# Side-chain replacements in a minibinder against a Pleionea DUF2288 protein

The target was a DUF2288 family protein from Pleionea, possibly a single domain of it.

Target sequence: MSSDNTPESVTDKLNLETAVVAWAEIERFFAKGQLYIVEQQQDLISTAARVSNDDKSFIEQQLNNKQLFLPTIDWVKQNCQTDTPFWAVVVAPFVFAQKK

Starting minibinder sequence: PSEAELERLYRRQGKRVRKKAAKSKNPDAILLAFALLFRRILRERYKYSYEETERIFERFLRSI

Co-folded model of the target and the binder:
């Protein structure tokens, strides 16, 4: 339980709320435009923490550099099968996922 | 705890979470967040492997 928003506190909370799931479980969020992919070299939990804290400049930079992105159908065809594992975390209404 | 006990716990908590989700604009996100959290509890507190955790959840999905 934590009531502050220090980077360490938010990161610890999100780490407890992050798990590996199959693509099939998050595919519906892709279909609804609610799934963001975190690029392989980025830290999923740190990215989610910045989103949770509404760090707009960081998020804008990540989006502009394609380090955070809405996957296209072509990306899904190239990277996803039913059982492809992803790390996933929810920052409602969005899901942030990184290929494992 | 046994897998049957974990299934009953998941179903009981899932019923509460589904009721909360039904009042939300984002029911799917609330349900996924619960599934993610419960997976972490199985992995971190009860020390199930990834494969054991997913087998347990496959069973839960069939029962719900």
């Amino acid at each position: 339980m934590s009531s502050d928003n220090t980077p360490e506190s938010v990161t610890d909370k999100l780490n407890l709320e992050t798990a590996v799931v199959a693509w099939a479980e998050i595919e519906r969020f892709f279909a609804k435009g609610q799934l963001y992919i975190v690029e392989q070299q980025q830290d999923l939990i740190s990215t989610a923490a910045r989103v949770s804290n509404d760090d707009k400049s960081f998020i804008e930079q990540q989006l502009n550099n394609k380090q955070l992105f809405l996957p296209t159908i072509d990306w899904v065809k190239q990277n996803c099968q039913t059982d492809t594992p992803f790390w996933a975390v929810v920052v409602a209404p969005f899901v942030f996922a990184q290929k494992k | 705890p046994s897998e049957a006990e974990l299934e009953r716990l998941y179903r009981r908590q899932g019923k509460r979470v589904r009721k909360k989700a039904a009042k939300s604009k984002n029911p799917d996100a609330i349900l996924l967040a619960f599934a993610l959290l419960f997976r972490r509890i199985l992995r971190e507190r009860y020390k199930y492997s990834y494969e054991e955790t997913e087998r347990i959840f496959e069973r839960f999905l069939r029962s719900i």

All structures and binding outcomes here were predicted by computation, and none came from an experiment.

## Round 1: L36A

The first replacement shortened L36, in the binder's second helix, to alanine. The starting design, which served as the reference, had no reliable placement on the target, so the leucine had no known partners.

Computed binding went down. The variant could not be placed reliably either, which left no contacts to explain the drop, although alanine does offer much less hydrophobic surface.

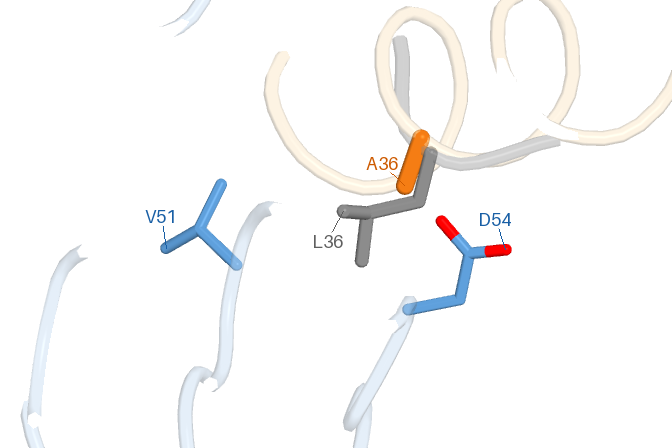
L36A near target V51 and D54, with the old binder overlaid on the new pose, the old side chain in gray, the new one in orange and target residues in blue. Throughout, dashed lines are the polar contacts of just the one model drawn; a bond that most other predictions lack is treated as absent in the text.

## Round 2: R40N

Binder R40, one turn further along that helix, became asparagine. The arginine likewise had no contacts that could be trusted.

Computed binding went up, and R40N entered the reference. The binder now had a well-defined position, with N40 lying against target L16 and hydrogen bonding to the backbone of T18. A compact polar group probably suited this exposed backbone better than a long, charged side chain.

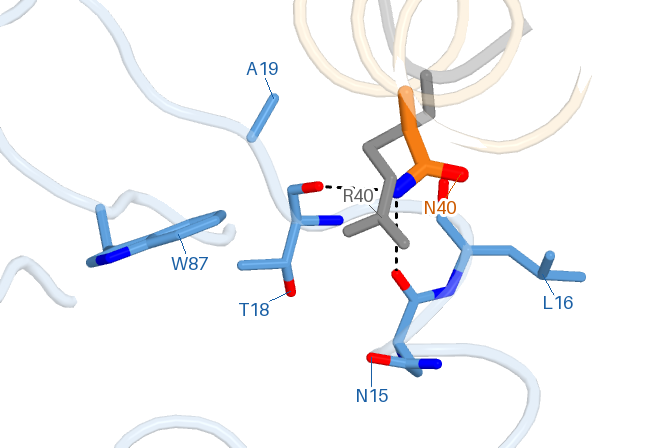
R40N beside target N15, L16, T18, A19 and W87.

## Round 3: N40Q

Glutamine lengthened binder N40 by one methylene. The asparagine had touched target L16 and bonded to the T18 backbone.

This sent computed binding down, so N40 stayed. Q40 still touched L16, but its hydrogen bond went to the backbone of N15 instead. Since both side chains end in an amide, reach seemed to matter: the longer one may have been poorly placed for T18.

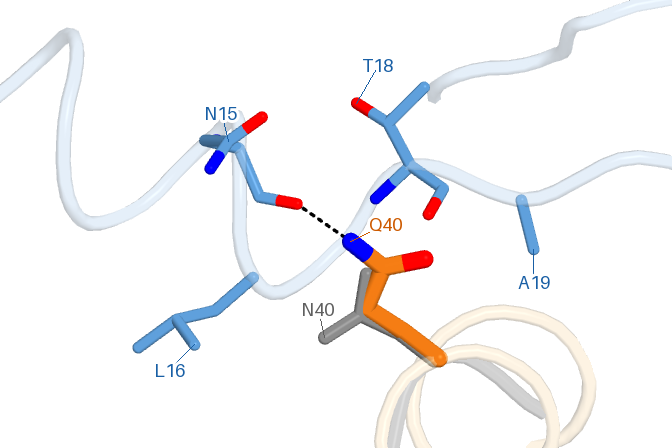
N40Q with target N15, L16, T18 and A19.

## Round 4: L32E

Glutamate replaced L32 in the binder's second helix, where the leucine had nestled among target E25, F29, V90 and V95.

Computed binding fell sharply, and the edit was dropped. The variant had no dependable docking position. Burying a carboxylate against a phenylalanine and valines would be costly, and the negative charge of target E25 probably made matters worse.

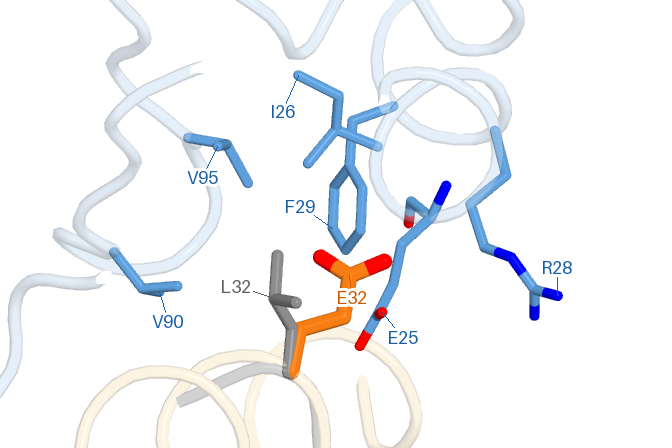
L32E overlaid on the earlier pose, among target E25, I26, R28, F29, V90 and V95.

## Round 5: L36W and Y50W

Tryptophan went in at both binder L36 and Y50. L36 had rested on the target's strand residues A19, A88 and V89, while Y50, in the third helix, had leaned on V20.

The pair took computed binding far down and was discarded. No convincing complex remained. A large ring at 36 could have crowded the strands, but the effect could not be separated from that of Y50W.

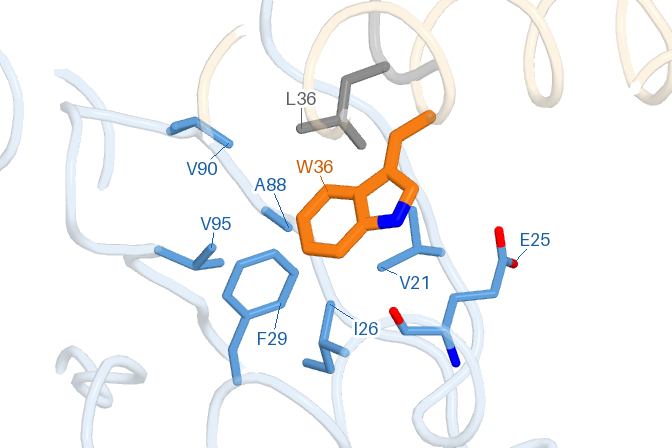
L36W with target V21, E25, I26, F29, A88, V90 and V95.

## Round 6: L36E and E54H

Binder L36 became glutamate, and E54 in the third helix became histidine. The leucine had covered target A19, A88 and V89, whereas E54 had only grazed V20.

There was a large drop in computed binding, and neither edit was kept. The binder's placement became uncertain. A charge on that hydrophobic patch was the likelier cause, though E54H was not tested alone.

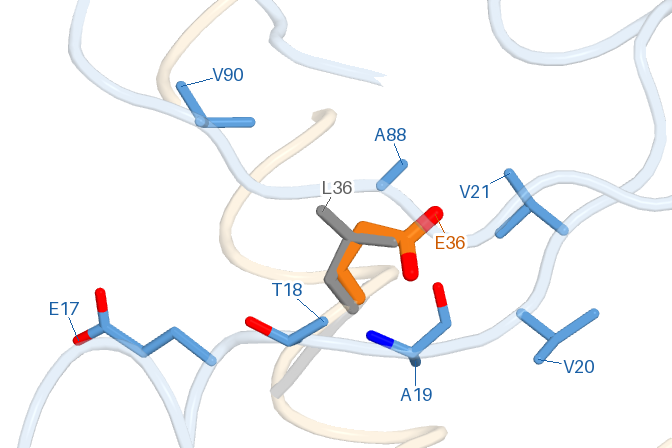
L36E overlaid on the earlier pose, near target E17, T18, A19, V20, V21, A88 and V90.

## Round 7: L36Y

Tyrosine was the only replacement in this round, taking the spot where binder L36 met target A19, A88 and V89.

Computed binding dropped steeply, and leucine stayed. The variant lacked a credible binding position, and here the loss belonged to position 36 alone. The space between helix and strands was probably too tight for a rigid ring with a polar tip.

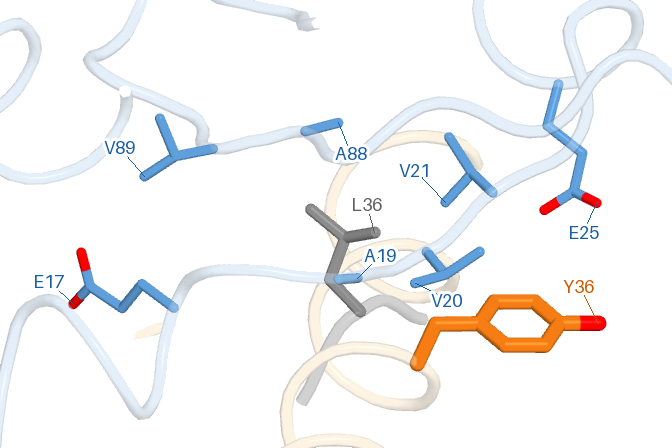
L36Y beside target E17, A19, V20, V21, E25, A88 and V89.

## Round 8: A35K and R39N

In the binder's second helix, A35 became lysine and R39 became asparagine. A35 had brushed target E25, while R39 had formed a salt bridge with E25 and lain across A19 and V21.

Computed binding went down, leaving the reference as it was. The resulting complex was too uncertain to read. Asparagine lacks arginine's charge and long nonpolar stem, and lysine may have been too bulky at 35, so either edit could have been responsible.

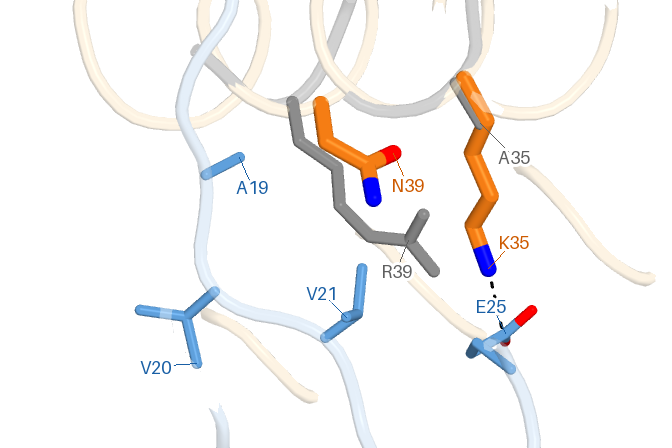
R39N and A35K with target A19, V20, V21 and E25.

## Round 9: L36I

Binder L36, in contact with target A19, A88 and V89, was exchanged for its isomer isoleucine.

Computed binding held about level, and the reference kept leucine. I36 touched E17, T18, A19 and A88. Elsewhere, binder N40 gained a hydrogen bond to the target's L16 backbone, while L32 lost contact with E25 and R39 with V21. The site apparently accepted a different shape so long as the side chain remained medium-sized and aliphatic.

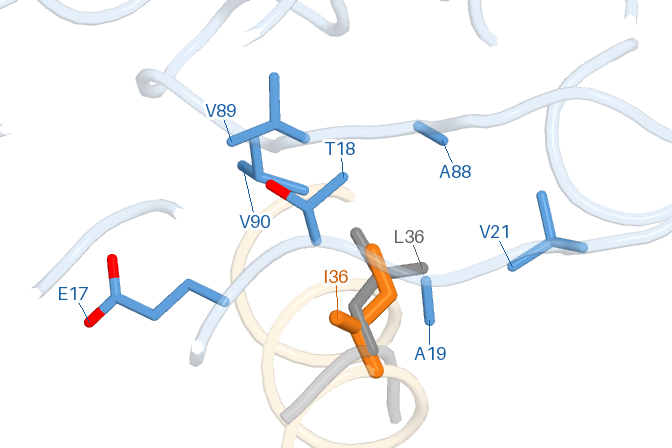
L36I among target E17, T18, A19, V21, A88, V89 and V90.

## Round 10: N26E

Glutamate replaced N26, in the loop before the binder's second helix. The asparagine had sat against target P93.

Little changed in computed binding, so N26 was retained. E26 made the same contact with P93. This loop position was probably exposed enough for a charge to stay in water.

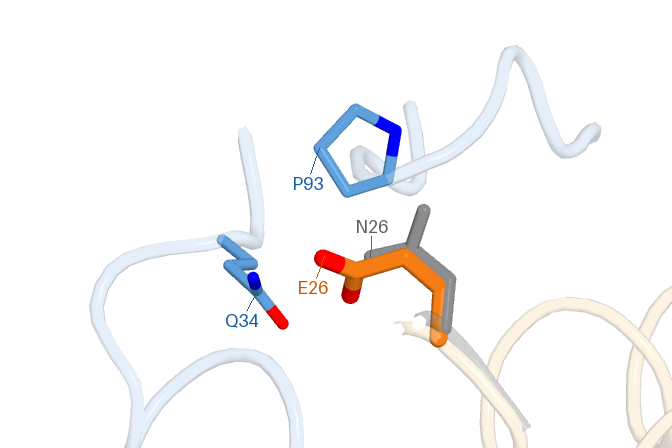
N26E near target Q34 and P93.

## Round 11: I41M

Binder I41, in the second helix, became methionine. The isoleucine had made no lasting contact with the target.

Computed binding rose sharply, and M41 joined N40 in the reference. The methionine did not engage the target either. Binder A29 gained a contact with target P93 and L32 lost its contact with E25, shifts that hardly explained so large a gain. The unbranched, more helix-friendly methionine may have improved the binder's own packing.

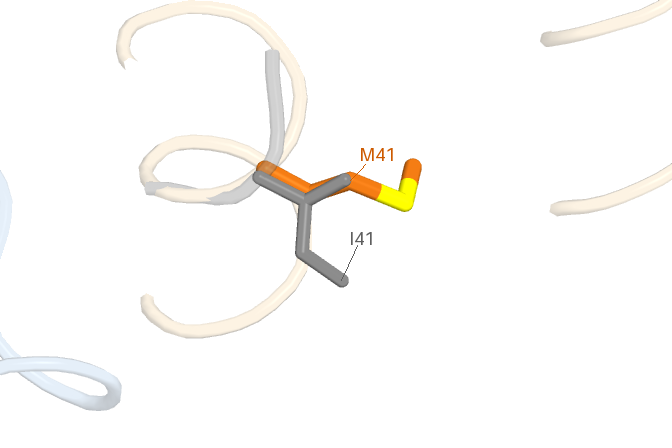
I41M, with no target residue close enough to be drawn.

## Round 12: D28Y and A29F

Aromatic residues replaced binder D28 and A29 at the start of the second helix. D28 had touched target R28 and F29 and formed salt bridges with R28 and K32. Binder A29 had fitted against target A92 and P93.

Computed binding went down by a wide margin, and both edits were set aside. No trustworthy arrangement of the complex emerged. Lost charge pairing, crowding against the target's loop, or both could have accounted for it.

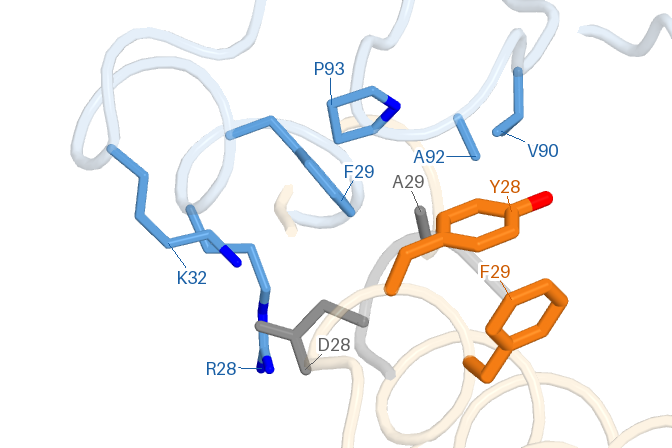
D28Y and A29F overlaid on the earlier pose, with target R28, F29, K32, V90, A92 and P93.

## Round 13: D28L

Binder D28 alone was changed, this time to leucine. The aspartate had sat beside target F29 and paired with the positive charges of R28 and K32.

A steep fall in computed binding followed, so D28 stayed. The binder no longer settled in a clear position. Leucine is roughly similar in shape but cannot form salt bridges, which suggested that the negative charge mattered more than any hydrophobic contact available with F29.

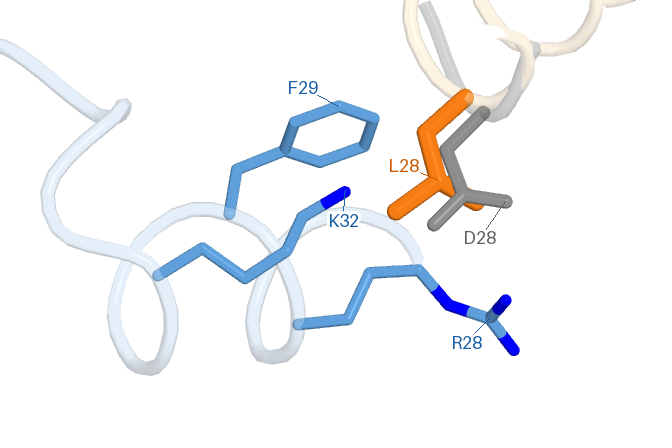
D28L overlaid on the earlier pose, facing target R28, F29 and K32.

## Round 14: N40H and L61A

Histidine replaced binder N40, and alanine replaced L61 in the third helix. In the current reference, N40 touched target L16 and hydrogen bonded to the backbone of N15 and T18. L61 had no persistent partner on the target.

Computed binding went up, and both replacements were carried forward. H40 reproduced the asparagine's contacts, A61 stayed clear of the target, and binder A29 lost its contact with P93. These contacts did not explain the gain, and this round alone could not assign it to either edit.

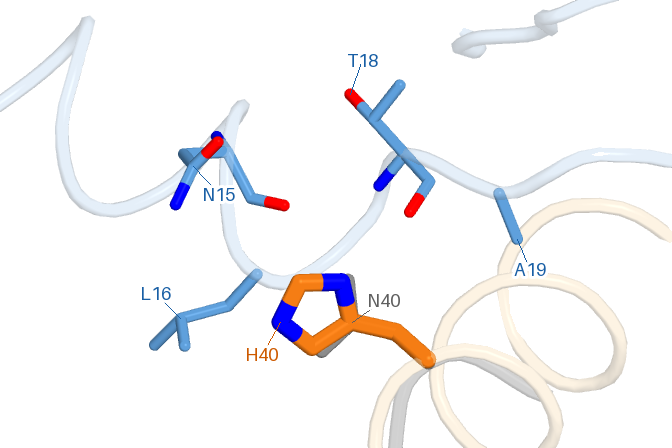
N40H with target N15, L16, T18 and A19.

## Round 15: D28S and E54Q

Binder D28 became serine and E54 became glutamine, each losing a negative charge. D28 had contacted target F29 and bridged to R28 and K32, while E54 had only just reached V20.

Computed binding sank far below the reference, and the pair was rejected. The variant could not be positioned with confidence. E54Q may have contributed, but the result matched the other replacements at 28: aromatic, aliphatic and small polar side chains all lacked the charge that target R28 and K32 seemed to require.

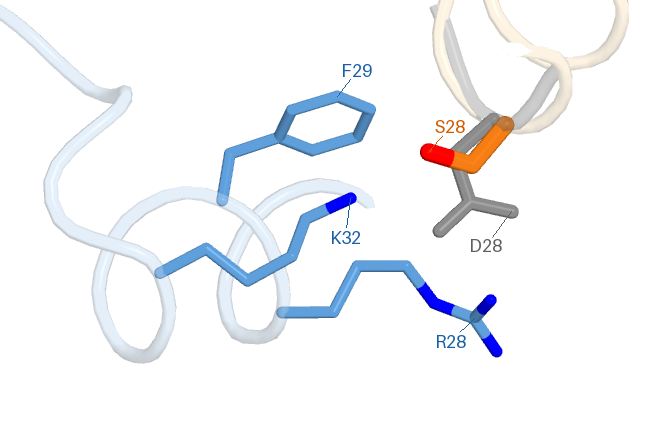
D28S overlaid on the earlier pose, beside target R28, F29 and K32.

## Round 16: H40N

Binder H40 was returned to asparagine, with A61 left in place. The histidine had touched target L16 and bonded to the N15 and T18 backbone.

Computed binding was essentially unchanged, and the reference kept H40. N40 made the same contacts, so the two looked interchangeable. This pointed to L61A as the main source of the gain in round 14, perhaps through an effect on the binder's own fold.

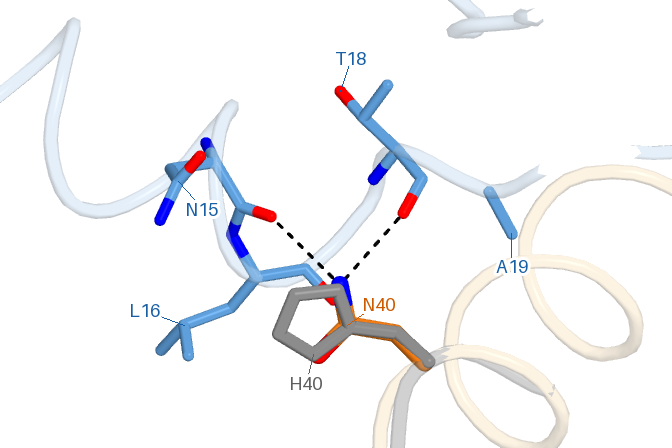
H40N beside target N15, L16, T18 and A19.

## The final design

The best design was the one from round 14, carrying R40H, I41M and L61A relative to the start. Its computed binding was far higher than the starting design's, and its interface was predicted with confidence.

Final sequence: PSEAELERLYRRQGKRVRKKAAKSKNPDAILLAFALLFRHMLRERYKYSYEETERIFERFARSI

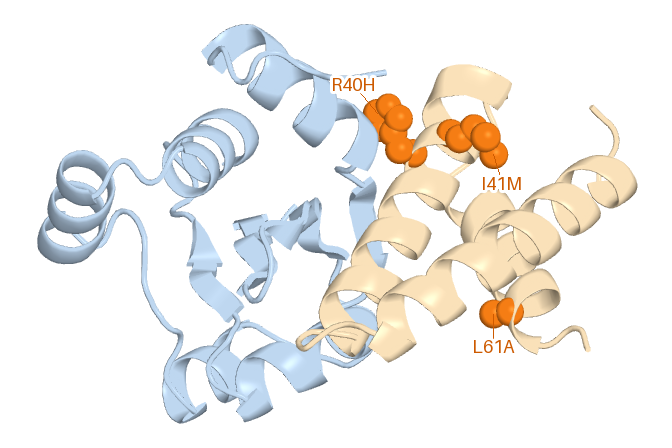
The whole final complex, with the target in pale blue, the binder in pale orange and side chains that differ from the start as orange spheres.

## What the predictions favored for this target

The binder's second helix carried most of the modelled interface. At its hydrophobic center, L32 met target F29, V90 and V95, and L36 met A19, V21, A88 and V89. The predictions favored medium-sized aliphatic side chains here, with isoleucine an acceptable alternative at 36. Binder A33 and L37 extended the patch to target V90 and L16, but were never varied.

Polar residues flanked that center. The predictions favored aspartate at binder position 28, opposite target R28 and K32, and asparagine or histidine at 40, within hydrogen-bonding reach of the N15 and T18 backbone. Binder A29 against target A92, R39 against V21 and Y50 against V20 were reasonable to keep, though each was changed only alongside another edit. Position 26, next to target P93, tolerated asparagine or glutamate.

The changes to avoid, according to these predictions, were a negative charge at 32 and probably at 36, an aromatic ring or alanine at 36, loss of the charge at 28, and arginine or glutamine at 40. Positions away from the interface mattered too: M41 and, by inference, A61 raised computed binding without any steady contact with the target.